# Side-chain substitutions in a minibinder against a Sphingomonas DUF6894 protein

A serine on a helix of the target, a DUF6894 family protein from Sphingomonas, lay among hydrophobic side chains and formed a hydrogen bond with a histidine of the 94-residue starting minibinder. All structures and outcomes here came from computational prediction, and real binding may differ.

Target sequence: MAIFFTHIMTANGLIADPEGQHFPTLEDACAATEVSARHLVADAIRNGENRVTLEFQIEDKFGVRLAILPVDAKITGGNCIPTK

Starting binder sequence: NNLDPGTPAGRERLRIEREKRIIMATHKIVTQLYNIQSLYEKANAADPDPKAALLRMAEGLEKTMDRAAEFPELQDFVADERRALEELKRLIRQ

Predicted complex (target, then binder):
């Protein structure tokens, strides 16, 4: 178990993670973060956003960057096309 | 760039800061539940009492959920994740 700090960069600025979270390995922290990314994108889309840009920044307890997960998701919205 | 709710700029800044807190709370709940589930599935023979360790992690997540439920925007999400955690605790105790 090691402690990882996952900060989230959004369009509105950085969301710091002051508490951190314990995972067995960096690989486990990354996998959990990927699940969170999908949830946060889905949540934003349900709330009416057509584009979601996030960057998760995983650090160790010394502030050393260990991994990033960049996310750029969008819906290219079309209008309904009536067939009748 | 101030937190005065009496001004439009202050109201917008407060809204942004609240949204940031909601995002981090959501992230923490999702990742904590995933971690407990993943550890349960992997079973760690080196842990002398893996059930107790997993249940202590679940207690930590419950406290995180209690804090997150203070945001009305998160109450339905927290309710859903509490149900998932209760099922996972049931499986851990088998």
């Amino acid at each position: 178990m090691a402690i990882f700090f996952t900060h989230i960069m959004t369009a509105n600025g950085l969301i710091a993670d002051p508490e951190g979270q314990h995972f067995p390995t960096l690989e486990d922290a990354c996998a959990a973060t990927e699940v969170s990314a999908r949830h946060l994108v889905a949540d934003a889309i349900r709330n009416g956003e057509n584009r979601v840009t996030l960057e998760f920044q995983i650090e160790d307890k010394f502030g050393v960057r260990l991994a990033i997960l960049p996310v750029d998701a969008k819906i290219t919205g079309g209008n309904c096309i009536p067939t009748k | 760039n101030n937190l005065d709710p009496g001004t439009p700029a202050g109201r917008e800044r407060l809204r942004i800061e609240r949204e940031k807190r909601i995002i981090m709370a959501t992230h923490k709940i999702v990742t904590q539940l995933y971690n407990i589930q993943s550890l349960y599935e992997k079973a760690n023979a080196a842990d002398p009492d893996p059930k107790a360790a997993l249940l202590r992690m679940a207690e930590g997540l419950e406290k995180t959920m209690d804090r997150a439920a203070e945001f009305p925007e998160l109450q339905d999400f927290v309710a859903d994740e509490r149900r998932a955690l209760e099922e996972l605790k049931r499986l851990i105790r088998q």

The binder laid its first helix across helix, strand and loop residues of the target, with binder H27 at that serine, target S36. Each mutant was made from, and compared with, the best design so far, termed the parent sequence. All substitutions refer to the binder.

## 1. Q75R

Q75, on the binder's third helix, had no stable contact with the target. The predicted effect of Q75R was neutral, and the parent sequence was kept. Arginine also found no partner, probably because the position lay too far from the target.

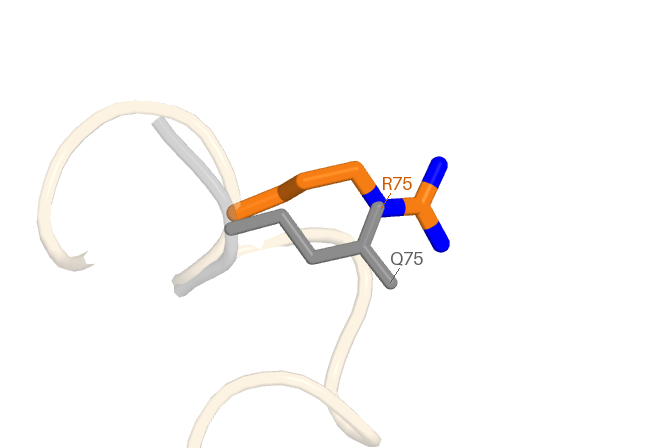
Q75R, with no target residue near enough to draw; close-ups show the old side chain in gray, the new one in orange and target residues in blue. Each close-up shows one of several predicted models, with close polar atoms joined by dashes; some don't hold up in repeat predictions, and the text doesn't count them.

## 2. I16N and N35R

On the first helix, I16 rested against target N12, while N35 hydrogen-bonded to the backbone of target H22 and touched target F23. Together, I16N and N35R left the modelled interface about level, and neither was retained. R35 reproduced the asparagine's contacts, but N16 lost hold of target N12, as did binder K20. Binder T31 lost its backbone hydrogen bond to target Q21, which binder K28 now touched.

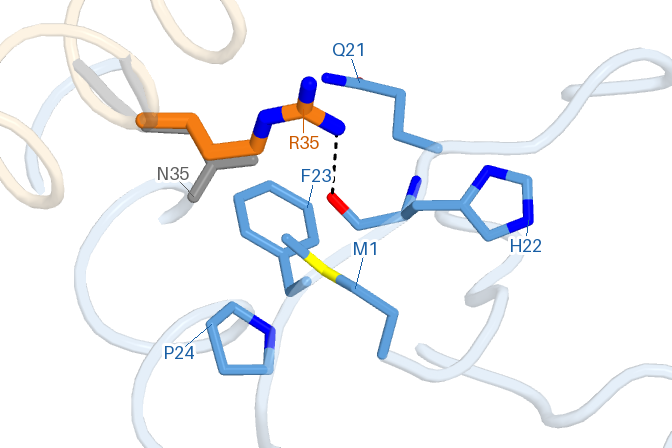
N35R with target M1, Q21, H22, F23 and P24.

## 3. R67F

R67, on the second helix, only grazed target E19. R67F had no appreciable predicted effect and was set aside. Phenylalanine made no lasting contact, suggesting that the marginal approach of opposite charges had contributed little.

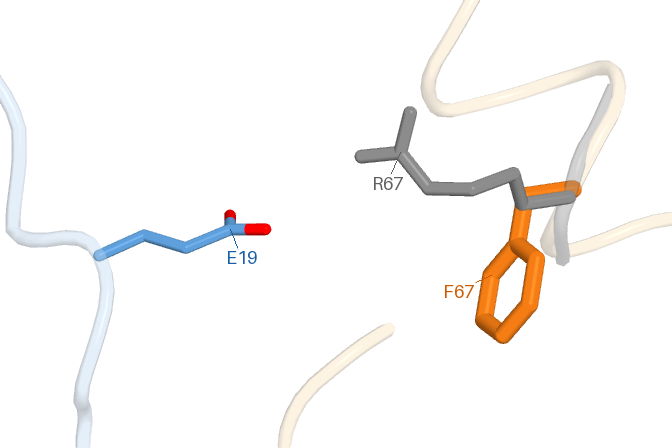
R67F with target E19.

## 4. I16M

I16M placed a more flexible hydrophobic side chain where isoleucine met target N12. The modelled interface was essentially unchanged, so isoleucine stayed. Methionine kept the contact, although binder T31 lost its backbone hydrogen bond to target Q21. Position 16 appeared tolerant of different side chains.

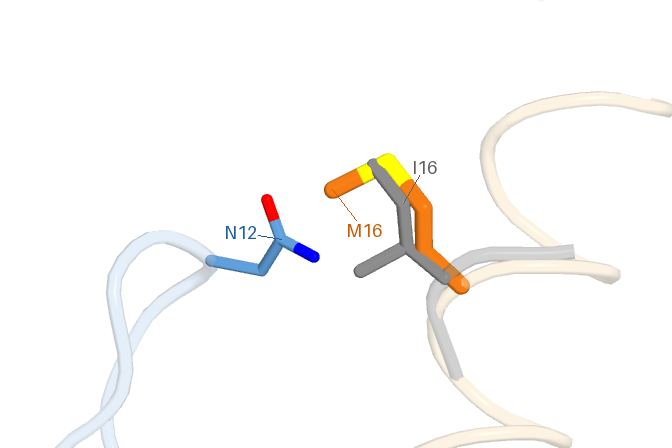
I16M with target N12.

## 5. Y34V and K42R

This mutant combined Y34V and K42R on the first helix. Y34 had covered target A31, A32 and V35, and K42 had formed a salt bridge with target D28. The predicted effect was positive, and the mutant became the parent sequence.

V34 still met target A32 and V35 but no longer A31, and R42 preserved the salt bridge. Binder T31 lost its backbone hydrogen bond to target Q21. Compact valine may have suited the small hydrophobic patch, or arginine may have engaged the carboxylate better; the two contributions could not be separated.

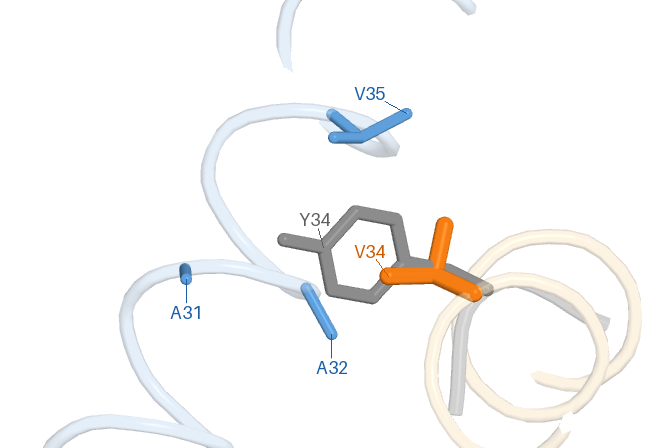
Y34V with target A31, A32 and V35.

## 6. S38R

S38, one helical turn from binder R42, scarcely reached target D28. With S38R the modelled interface improved, and the substitution was carried forward. R38 formed a salt bridge with target D28, alongside that of binder R42. The longer, positively charged side chain presumably closed a gap that serine could not.

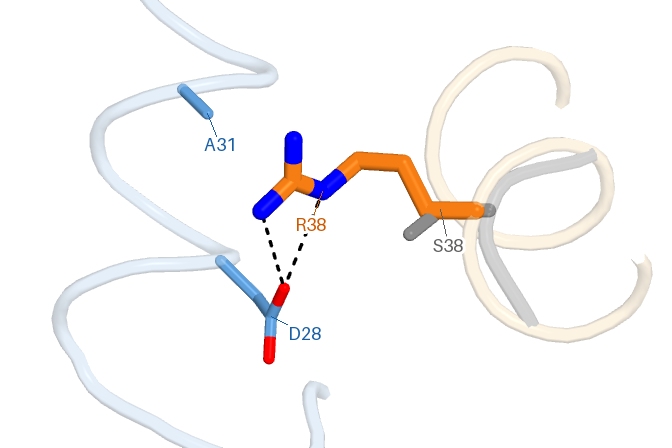
S38R with target D28 and A31.

## 7. I23E

I23, on the first helix, lay against target I15 and L40. I23E had a negative predicted effect and was discarded. Glutamate kept only the contact with target I15; elsewhere, binder H27 reached target T6 and binder K20 left target G13. A carboxylate was probably a poor match for these hydrophobic neighbours, which could not replace its hydrogen bonds to water.

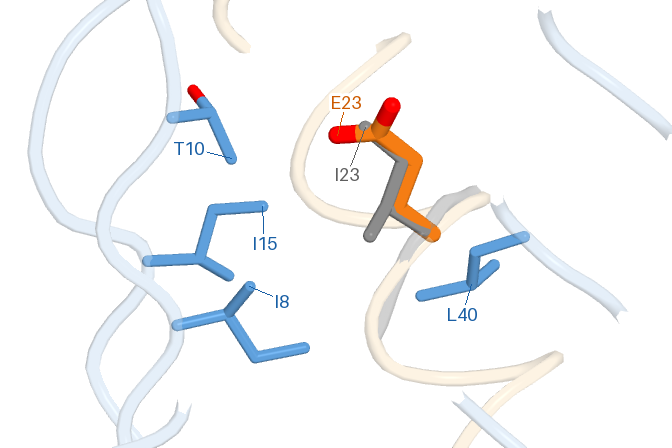
I23E with target I8, T10, I15 and L40.

## 8. R38L

R38L put leucine in place of the arginine paired with target D28. The modelled interface deteriorated, and R38 was kept. Leucine still touched the aspartate but could not form a salt bridge. Taken with the serine result, this suggested that position 38 benefited from charge complementarity beyond simple contact.

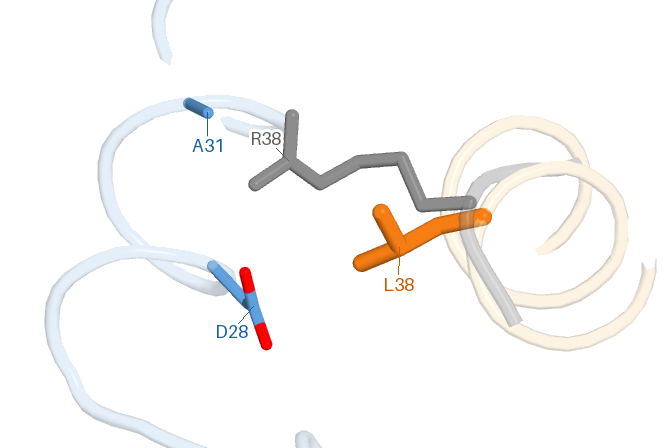
R38L with target D28 and A31.

## 9. V30Q

V30, on the first helix, sat against V35, S36 and H39 of the target helix. For V30Q the predicted effect was negative, leaving the parent sequence in place. Glutamine retained target S36 and H39 but lost target V35, so a longer, polar side chain apparently fitted less well than a branched hydrophobic one.

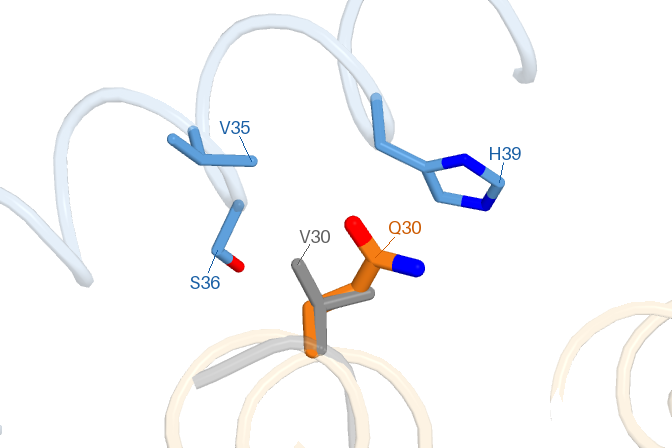
V30Q with target V35, S36 and H39.

## 10. V30A

V30A shortened the same valine, which spanned target V35, S36 and H39. This caused the modelled interface to deteriorate, and valine was retained. Alanine reached only target S36. Binder E19 gained a hydrogen bond to target N12 and binder H27 touched target T6, while binder K20 lost target G13. Both replacements at position 30 gave up target V35, pointing to that hydrophobic contact as a likely source of valine's advantage.

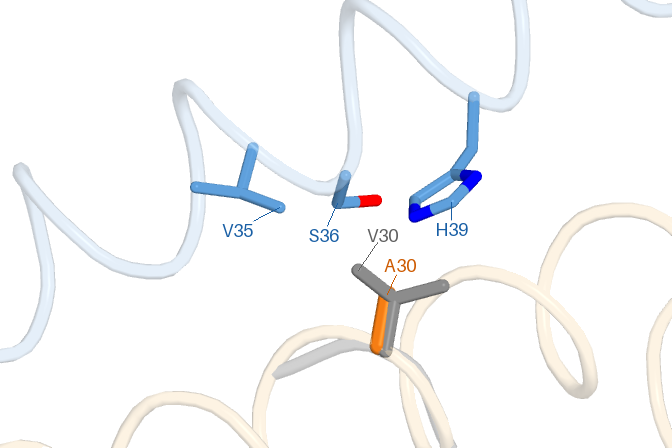
V30A with target V35, S36 and H39.

## 11. L39A

Binder L39, late in the first helix, rested on P24 in a target loop. The predicted effect of L39A was strongly negative, and the mutant was rejected. Alanine made no stable target contact, and new packing of binder R38 against target D28 did not compensate. Leucine against the proline ring may have anchored this end of the helix.

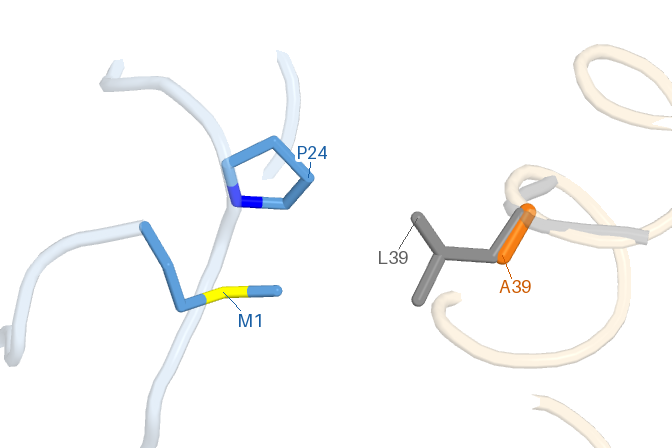
L39A with target M1 and P24.

## 12. H27E and V34D

H27E and V34D introduced acidic side chains along the first helix. H27 had contacted target I8, T33, S36 and F56, with a hydrogen bond to S36, and V34 had touched target A32 and V35. The modelled interface deteriorated sharply, and both substitutions were dropped. The mutant could not be placed reliably on the target, so its contacts were unknown. Burying charge against largely nonpolar surfaces was a plausible cause, although neither substitution could be singled out.

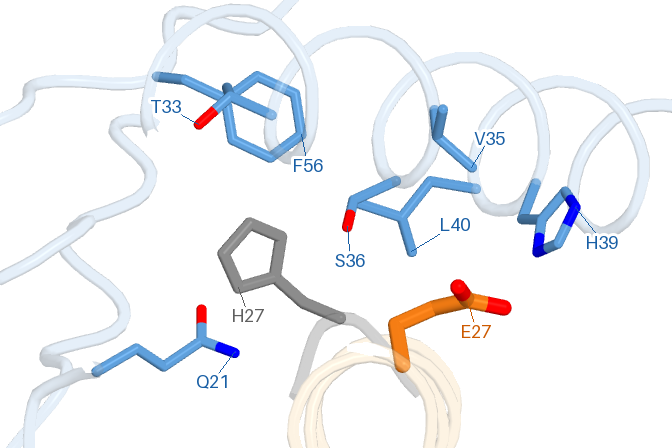
H27E with target Q21, T33, V35, S36, H39, L40 and F56.

## 13. Q32W

In the parent sequence, Q32 on the first helix hydrogen-bonded to target Q21. Q32W produced a positive predicted effect and was adopted. Tryptophan lost the hydrogen bond and only brushed target Q21, so the contacts did not account for the gain.

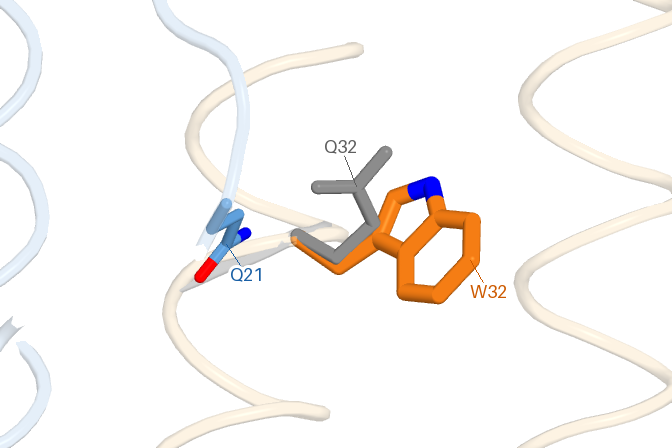
Q32W with target Q21.

## 14. V34A

V34A trimmed the valine facing target A32 and V35. A large deterioration of the modelled interface followed, and V34 stayed. Alanine still touched both residues, while binder H27 lost target T33. These modest changes did not fully explain the size of the effect, but alanine may have filled the space too loosely to seat the helix.

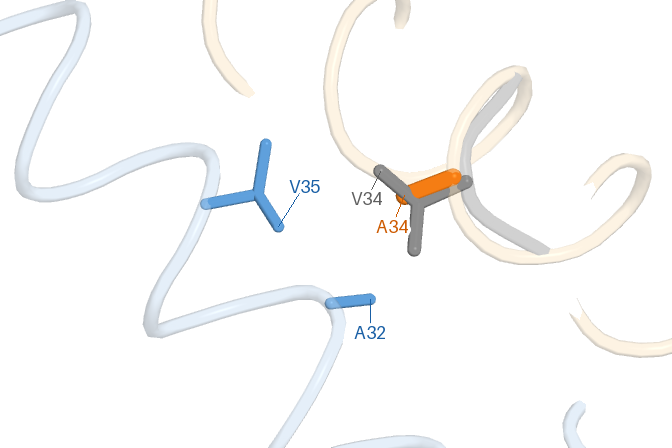
V34A with target A32 and V35.

## 15. D49E

Binder D49, on the second helix, had no persistent target contact. The modelled interface improved with D49E, which joined the parent sequence. Glutamate likewise stayed clear of the target, leaving the result unexplained by contacts. An indirect effect on the binder's fold was possible, since glutamate generally suits helices better than aspartate.

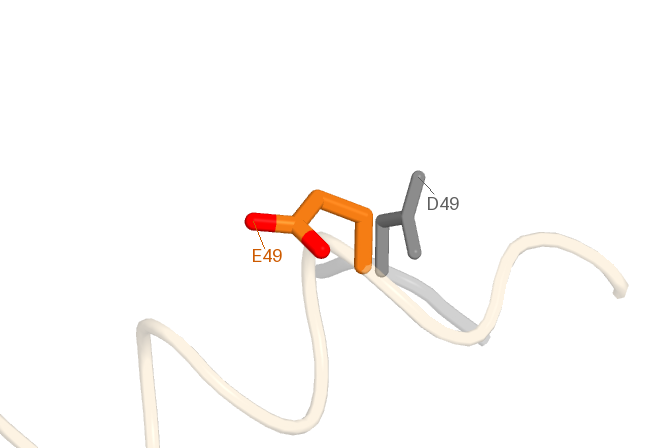
D49E, with no target residue near enough to draw.

## 16. M24Y

M24, on the first helix, contacted target I8, I15 and D17. M24Y made little difference to the modelled interface and was not kept. Tyrosine retained target I15, added target P18 and hydrogen-bonded to target D17, but lost target I8. Binder W32 gained a backbone hydrogen bond to target Q21, while binder H27 lost target T6. The gains and losses may have cancelled.

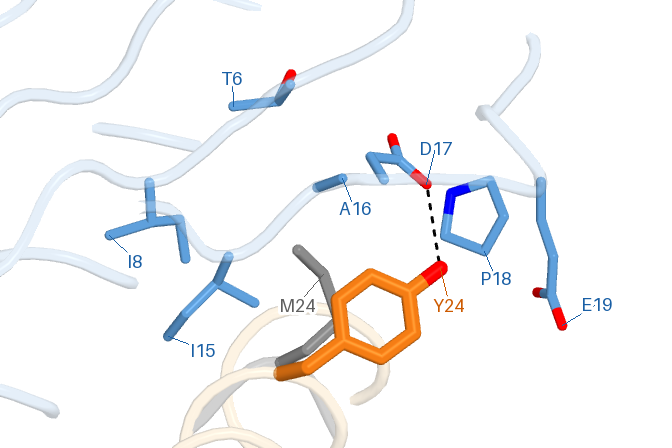
M24Y with target T6, I8, I15, A16, D17, P18 and E19.

## 17. T26I

T26, on the first helix, leaned on target L40. The predicted effect of T26I was negligible, and threonine remained. Isoleucine met the same leucine and nothing more, suggesting that either branched side chain was adequate.

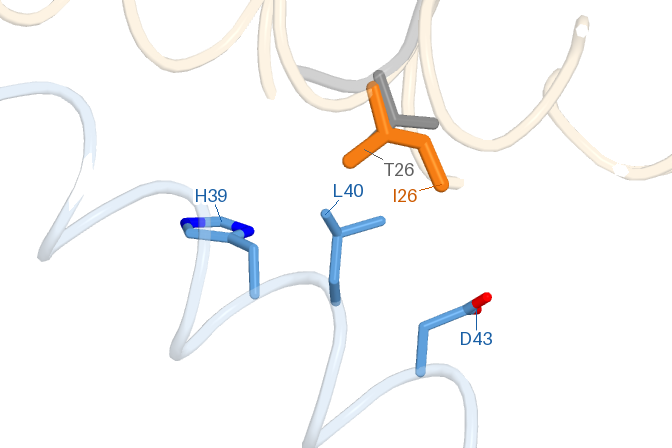
T26I with target H39, L40 and D43.

## 18. H27E and R67N

H27E was paired here with R67N. H27 had contacted target T6, I8, T33, S36 and F56 and hydrogen-bonded to S36, whereas R67 had no stable target contact. The predicted effect was severely negative, and the parent sequence stood. No dependable binding arrangement emerged. H27E was the likelier cause, since it occurred in both mutants that could not be placed and position 67 had tolerated phenylalanine, but it was never examined alone.

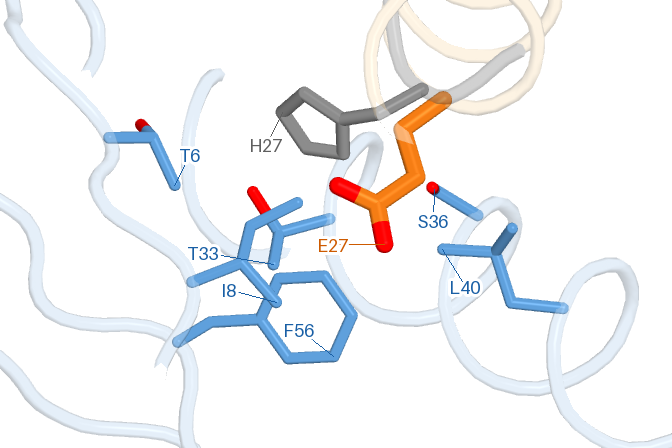
H27E, laid onto the earlier design's pose, with target T6, I8, T33, S36, L40 and F56.

## Final design and preferences of the target

The best design carried Q32W, Y34V, S38R, K42R and D49E. Its modelled interface was greatly improved over the start and was predicted with confidence.

Final binder sequence: NNLDPGTPAGRERLRIEREKRIIMATHKIVTWLVNIQRLYERANAADPEPKAALLRMAEGLEKTMDRAAEFPELQDFVADERRALEELKRLIRQ

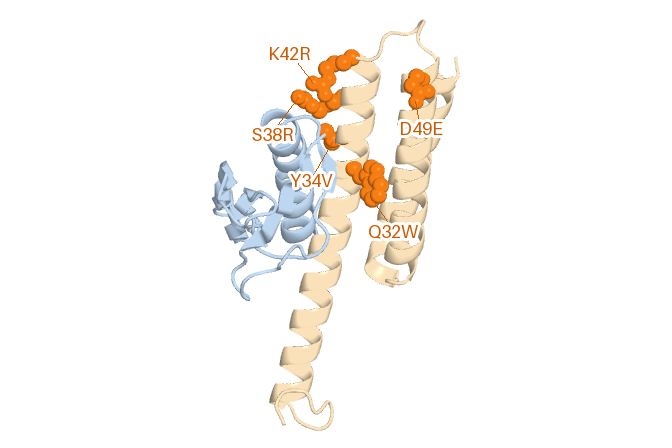
The final complex, with the target in pale blue, the binder in pale orange and side chains differing from the start as orange spheres.

The predictions favored a helix presenting hydrophobic side chains of suitable size: binder I23 against target I15 and L40, binder V30 and V34 on either side of target V35, and binder L39 on target P24. Histidine at binder position 27 appeared to suit the pocket around target I8 and F56, combining ring packing with a hydrogen bond to target S36. Target D28 was best served by positive charge, supplied by binder R38 and R42. Binder W32 and E49 were also favored, without a clear basis in contacts, while binder positions 16, 24, 26, 35, 67 and 75 accepted alternatives in mutants that brought no predicted gain.

Within the binder, the predictions disfavored alanine at 30, 34 or 39, glutamine at 30, leucine at 38 and glutamate at 23. Acidic residues at 27 and 34 also seemed best avoided, although that evidence came only from double mutants.